# A nanobody at the helix and strand of a Neisseria protein

The starting design is a 113-residue nanobody that sits across a helix and a neighbouring strand of its target, a periplasmic protein from Neisseria sp. 3986. All structures and binding changes here are computed predictions, not measurements.

Target sequence: MKKTFTALLISAAAASPLAMAKDVNIAENTSGLPAAQVENIARAAMALGAKEPLVIQKSADGVRISGSDSAVCQVKLSQDANPKILNVSCKK

Starting design: QVQLVESGGGLVQPGRSLRLSCAASGYTVIDYSNAWYRQAPGKQRELVASIFIDGQINYADSVKGRFTISRDNGKNTVYLQMNSLKPEDTAVYYCNVWGSDYWGQGTQVTVSS

Numbering runs sequentially along each chain, without an antibody scheme. The binder's CDR2, including Phe52, Ile53 and Asp54, lies along the target strand from Leu86 to Val88. In CDR1, Tyr32 and Ser33 meet the preceding target loop at Lys84 and Ile85. Framework residues Leu47 and Asn58, with Trp98 and Gly99 of CDR3, face the target helix carrying Asn40, Ala44, Ala47 and Leu48. Each trial mutates the current lead, the best design so far, and is compared with it.

## CDR3 between helix and loop

With aspartate in place of Trp98, how well does the nanobody bind? Better than before, the prediction says. Tryptophan rests against target Ala44, Leu48 and Val88, whereas aspartate hydrogen-bonds to the backbone of target Ile85. The binder repositions, bringing its Gly99 backbone and Asp101 into contact with target Arg43. A smaller, polar side chain may let CDR3 settle more favourably. This design becomes the current lead.

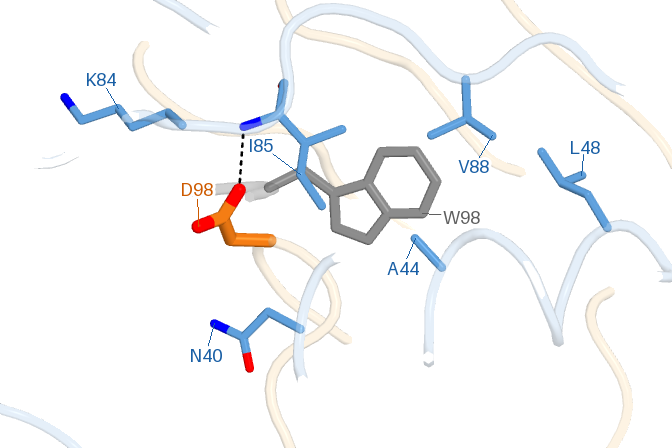
Aspartate (orange) in place of Trp98 (gray), with target residues in blue, including Ala44, Leu48, Ile85 and Val88. Throughout, dashed lines are the polar contacts of just the one model drawn; only those that persist from model to model count as bonds in the text.

## CDR1 and CDR2 along the loop and strand

How does a binder with leucine in place of Asp31 compare with the current lead? It is predicted to bind far worse. Aspartate only grazes target Lys84, and the variant cannot be placed reliably on the target. Losing a negative charge near the lysine may matter, but so light a contact does not explain so large a drop. Asp31 stays.

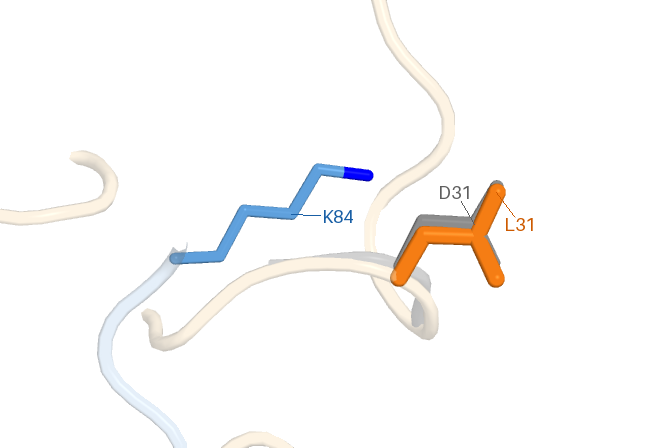
Leucine in place of Asp31, overlaid on the earlier pose beside target Lys84.

Weaker or stronger: the binder with glutamate in place of Asp31 and alanine in place of Asp54? Much weaker, by prediction. Binder Asp54 lies against target Asn87 and hydrogen-bonds to it, while pairing its backbone with that of target Leu86. The variant has no dependable modelled position. Glutamate keeps the charge near target Lys84, while alanine removes a polar group at the strand, but either could be responsible. Neither is kept.

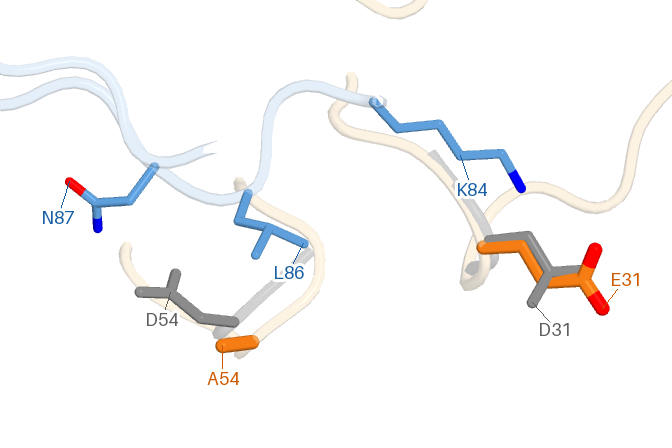
Glutamate in place of Asp31 and alanine in place of Asp54, overlaid on the earlier pose with target Lys84, Leu86 and Asn87.

Is binding lost with valine in place of Phe52 and alanine in place of Asp54? Yes, predicted binding declines sharply. The phenylalanine ring covers target Ile85 through Val88, a stretch that valine is probably too short to span, and how the variant docks is uncertain. Since Asp54 loses its carboxylate too, the damage cannot be assigned to one mutation. The current lead stands.

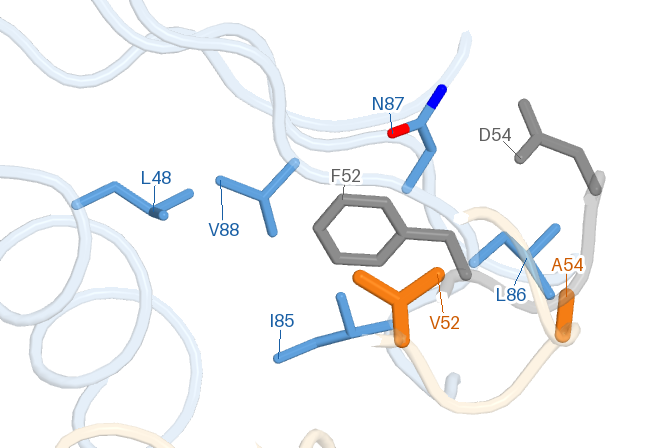
Valine in place of Phe52 and alanine in place of Asp54, with target Leu48 and Ile85 through Val88.

With asparagine in place of Gln56 and histidine in place of Asn58, how well does the design bind? It is expected to bind better. The shorter Asn56 gives up a hydrogen bond to target Asn87 and now scarcely reaches it. His58 leans on target Leu48 as asparagine does, and its ring may cover that nonpolar side chain more fully, though the contacts show no obvious gain. Both mutations are carried forward.

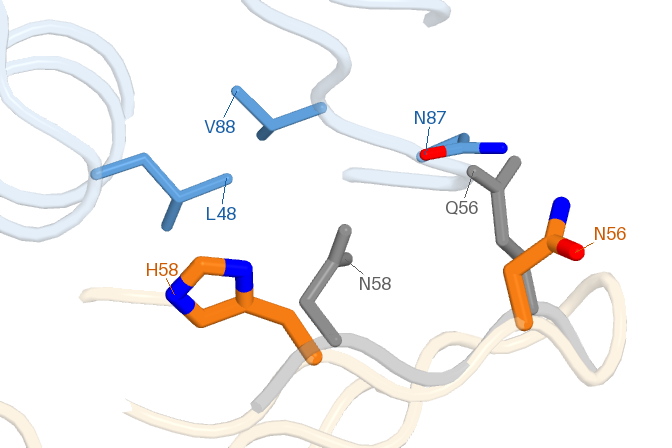
Asparagine in place of Gln56 and histidine in place of Asn58, with target Leu48, Asn87 and Val88.

How does the binder compare once glutamine is back in place of Asn56? Its computed binding is comparable. The pose adjusts and the hydrogen bond to target Asn87 returns, with no clear benefit. Because His58 is present in both designs, this points to histidine as the likely source of the previous gain. The current lead keeps Asn56.

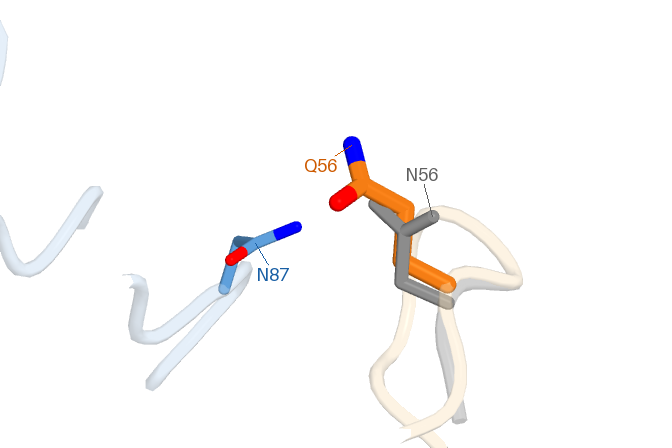
Glutamine in place of Asn56, beside target Asn87.

## CDR3 at the helix, and the edge of CDR1

Is the binder weaker or stronger with phenylalanine in place of Gly99? Stronger, according to the prediction. The backbone hydrogen bond to target Arg43 remains, and the new ring settles against target Ala44 and Ile85. The binder shifts, and its Phe52 loses touch with that isoleucine. Covering nonpolar surface that glycine cannot reach seems to outweigh the loss. Phe99 joins the current lead.

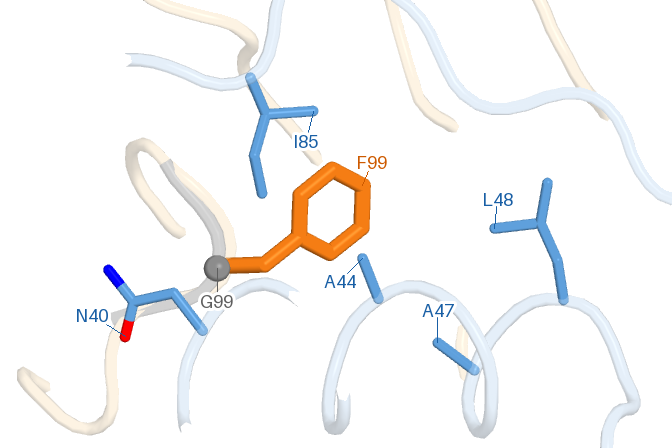
Phenylalanine in place of Gly99, with the old binder overlaid on the new pose near target Ala44, Ala47 and Ile85.

Is binding lost with valine in place of Phe99 and glutamine in place of Asp101? Yes, a large decline is predicted. Valine touches target Arg43 and Ala44, but the hydrogen bond to the arginine and the contact with target Ile85 disappear. Glutamine removes a like charge near target Glu39 and just brushes target Phe5. As the pose moves, binder Asp31 and Asp98 lose backbone hydrogen bonds to target Lys84 and Asn40, respectively. Any relief from repulsion appears too small to compensate, and both mutations are dropped.

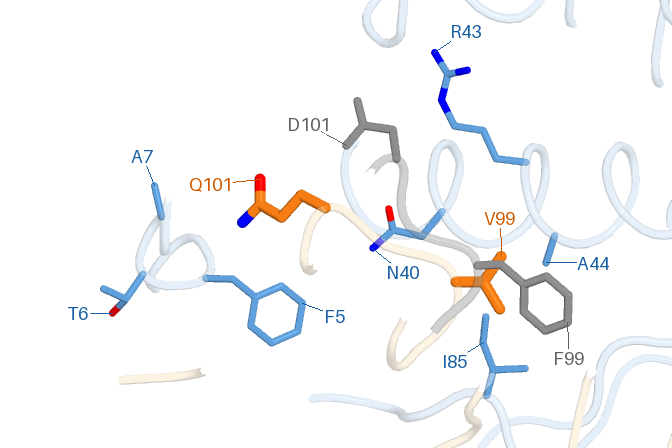
Valine in place of Phe99 and glutamine in place of Asp101, with target Phe5, Arg43, Ala44 and Ile85.

With serine in place of Ile30 and tyrosine in place of Asp98, how well does the nanobody bind? Less well, by prediction. Neither residue at binder position 30 holds a steady target contact. Asp98 bonds through its backbone to target Asn40; tyrosine instead lies against target Leu8, Asn40, Lys84 and Ile85, and hydrogen-bonds to target Gln37 and the Pro83 backbone. The binder moves, however, and its Asp31 loses the backbone bond to target Lys84. The bulky ring may disturb the fit, or serine may alter CDR1. Neither is kept.

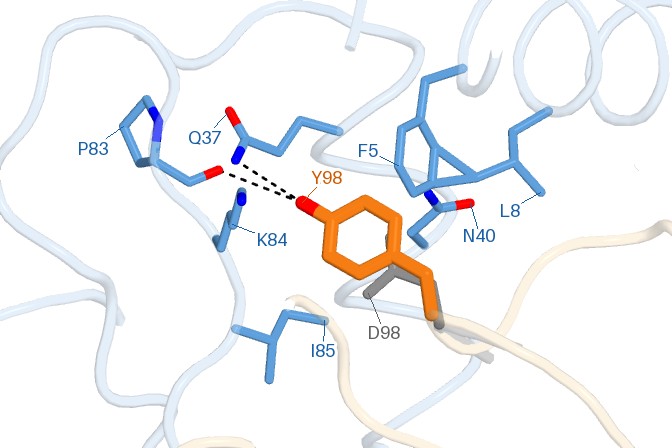
Tyrosine in place of Asp98, with target Leu8, Gln37, Asn40 and Pro83 through Ile85.

How does leucine in place of Phe99 compare with the current lead? Modelled binding is far worse. Leucine keeps the contact with target Ala44 but loses target Ile85 and the backbone bond to target Arg43. In the altered pose, binder Asn56 meets target Asn87, while binder Asp98 loses its bond to target Asn40. This single mutation suggests that hydrophobicity is not enough here: the ring's reach or flat shape probably matters. Phe99 stays.

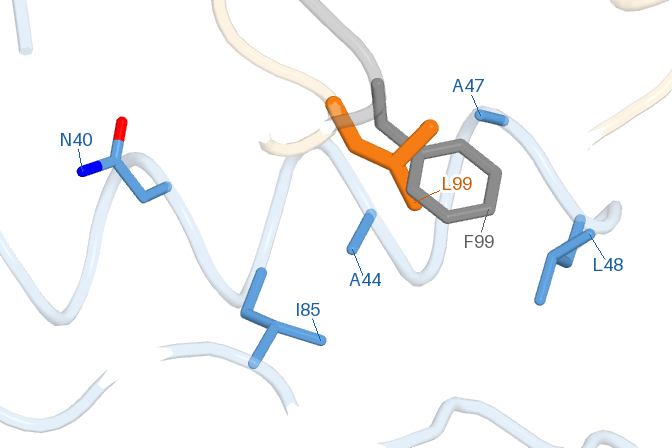
Leucine in place of Phe99, with target Asn40, Ala44, Ala47, Leu48 and Ile85.

Weaker or stronger: the binder with histidine in place of Tyr27? Neither, as computed. The pose changes, but neither ring has a lasting contact with the target, which may be why the exchange is tolerated. The current lead retains tyrosine.

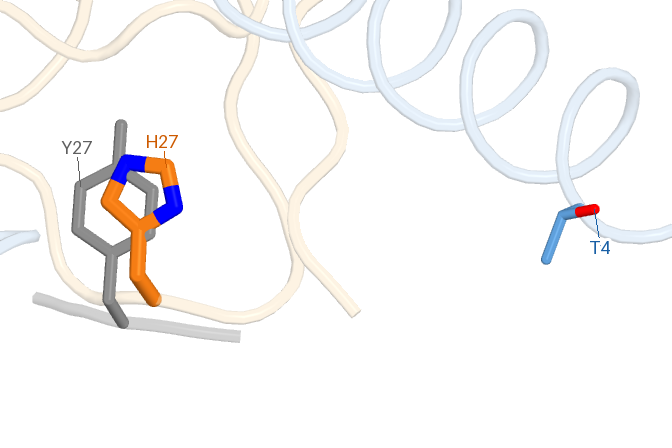
Histidine in place of Tyr27, with target Thr4.

## Around the target's Ile85

Is binding lost with threonine in place of Asp54 and glutamate in place of Asp98? No, a gain is predicted. Thr54 keeps the backbone pairing with target Leu86 and trades aspartate's contacts with target Asn87 for packing against that leucine and hydrogen bonding to its backbone. Glu98 retains the backbone bond to target Asn40, and its longer side chain rests on target Ile85 and bonds to its backbone. Binder Phe52 also regains that isoleucine, and binder Asn56 now touches and hydrogen-bonds to target Asn87. Either mutation could drive the gain, and both are carried forward.

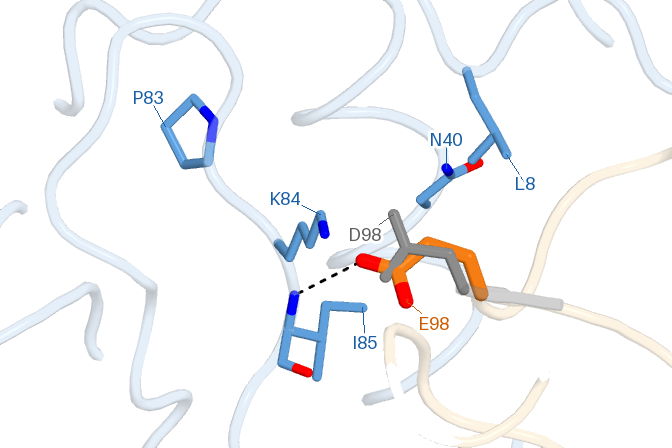
Glutamate in place of Asp98, with target Asn40, Lys84 and Ile85.

With arginine in place of Phe52, how well does the design bind? It is expected to bind far less well. Phenylalanine sits against target Ile85, Asn87 and Val88, whereas the arginine variant yields no trustworthy arrangement. A flexible, charged side chain probably suits this largely nonpolar patch poorly. The earlier valine result also fits a need for the ring, which stays.

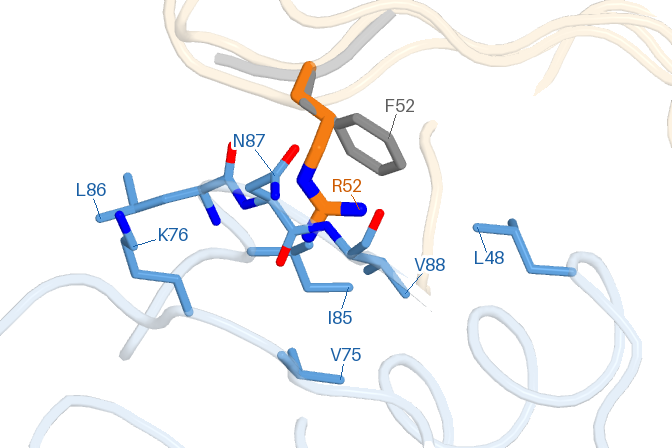
Arginine in place of Phe52, overlaid on the earlier pose with target Leu48 and Ile85 through Val88.

How does the binder compare with isoleucine in place of Ser33 and valine in place of Tyr102? Its predicted binding is far worse. Isoleucine touches target Ile85 but lacks serine's hydroxyl for bonding to that backbone, and valine loses tyrosine's contact with target Phe5. The binder shifts, separating its Tyr37, Phe52 and Ile53 from target Ala47, Ile85 and Lys84, respectively. Crowding at position 33 and the missing ring are both plausible causes. Neither mutation is kept.

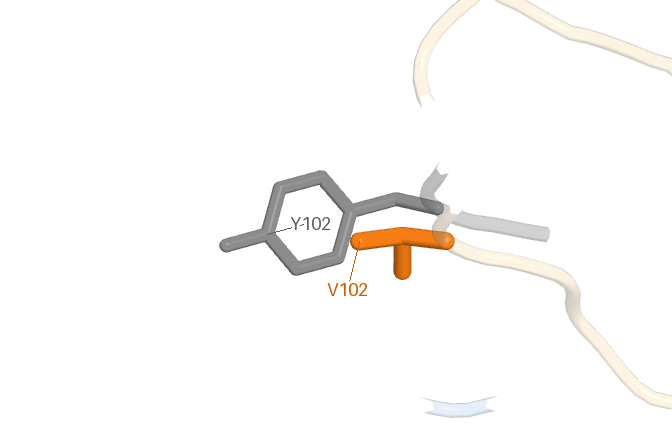
Valine in place of Tyr102, with the old binder overlaid on the new pose and no target residue near enough to draw.

## CDR3 beside the target's Arg43

Weaker or stronger: the binder with tryptophan in place of Val97 and valine in place of Phe99? Far weaker, the prediction says. Position 97 makes no steady target contact either way. Valine loses phenylalanine's hold on target Ala44 and Ala47 and its backbone bond to target Arg43, and binder Asp101 no longer lies against that arginine in the changed pose. This agrees with the other replacements of Phe99, although tryptophan could also distort CDR3. The current lead stands.

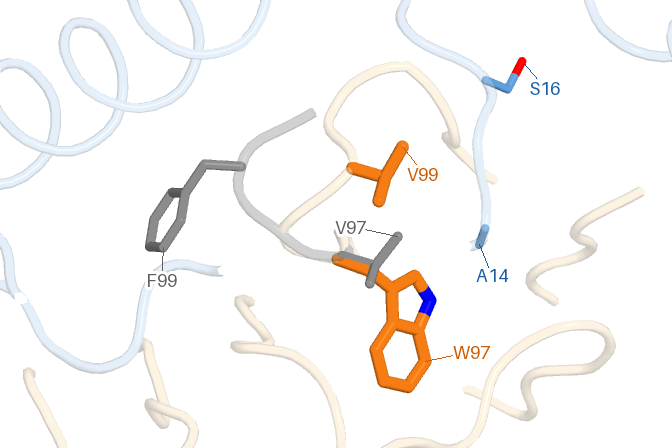
Tryptophan in place of Val97 and valine in place of Phe99, with the old binder overlaid on the new pose near target Ala14 and Ser16.

Is binding lost with arginine in place of Ser100 and methionine in place of Asp101? No, it is predicted to be preserved. Serine and arginine alike only skim target Asn40 and Arg43. Methionine gives up aspartate's salt bridge to target Arg43 but still lies against it, and reaches target Asp23 as the pose adjusts. The added contact may offset the lost charge pair. Without a clear gain, neither mutation is adopted.

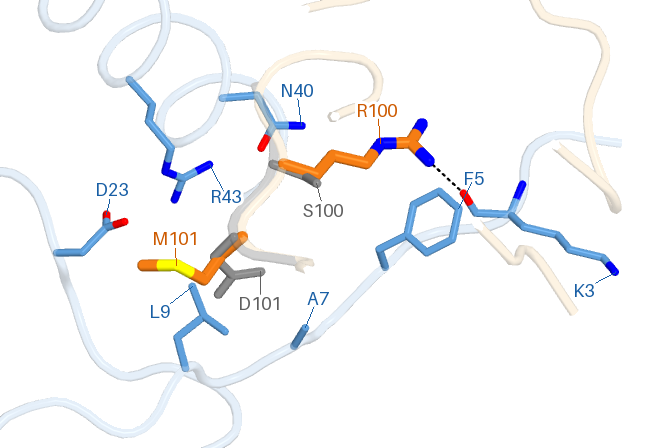
Arginine in place of Ser100 and methionine in place of Asp101, with target Asp23, Asn40 and Arg43.

## The whole interface

The best design carries Thr54, Asn56, His58, Glu98 and Phe99. It is predicted to bind far better than the start, and its interface is modelled with confidence.

Final design: QVQLVESGGGLVQPGRSLRLSCAASGYTVIDYSNAWYRQAPGKQRELVASIFITGNIHYADSVKGRFTISRDNGKNTVYLQMNSLKPEDTAVYYCNVEFSDYWGQGTQVTVSS

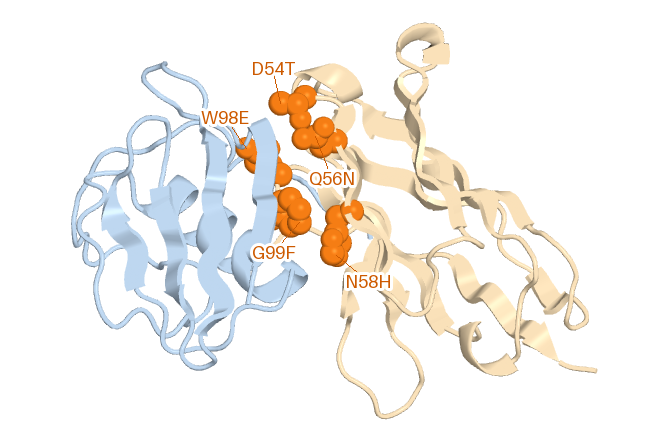
The final complex, with the target pale blue, the binder pale orange and side chains that differ from the start as orange spheres.

The predictions favour aromatic rings at two binder positions: Phe52 over target Ile85, Asn87 and Val88, and Phe99 against target Ala44 and Ala47. Histidine at binder position 58, beside target Leu48, probably helps too.

They also favour polar partners for the target backbone at Ile85 and Leu86. Binder position 98 fares best with an acidic side chain, and Ser33 and Thr54 supply compact hydroxyl-bearing ones, although these two positions and Glu98 are tested only in paired mutations. There is more freedom at binder positions 27, 56, 100 and 101, where even the salt bridge to target Arg43 appears replaceable.

The clearest things to avoid in the binder are leucine at 31 or 99 and arginine at 52. Bulky aromatics at 98 are also disfavoured, and paired mutations cast doubt on valine at 52, 99 or 102, isoleucine at 33 and alanine at 54.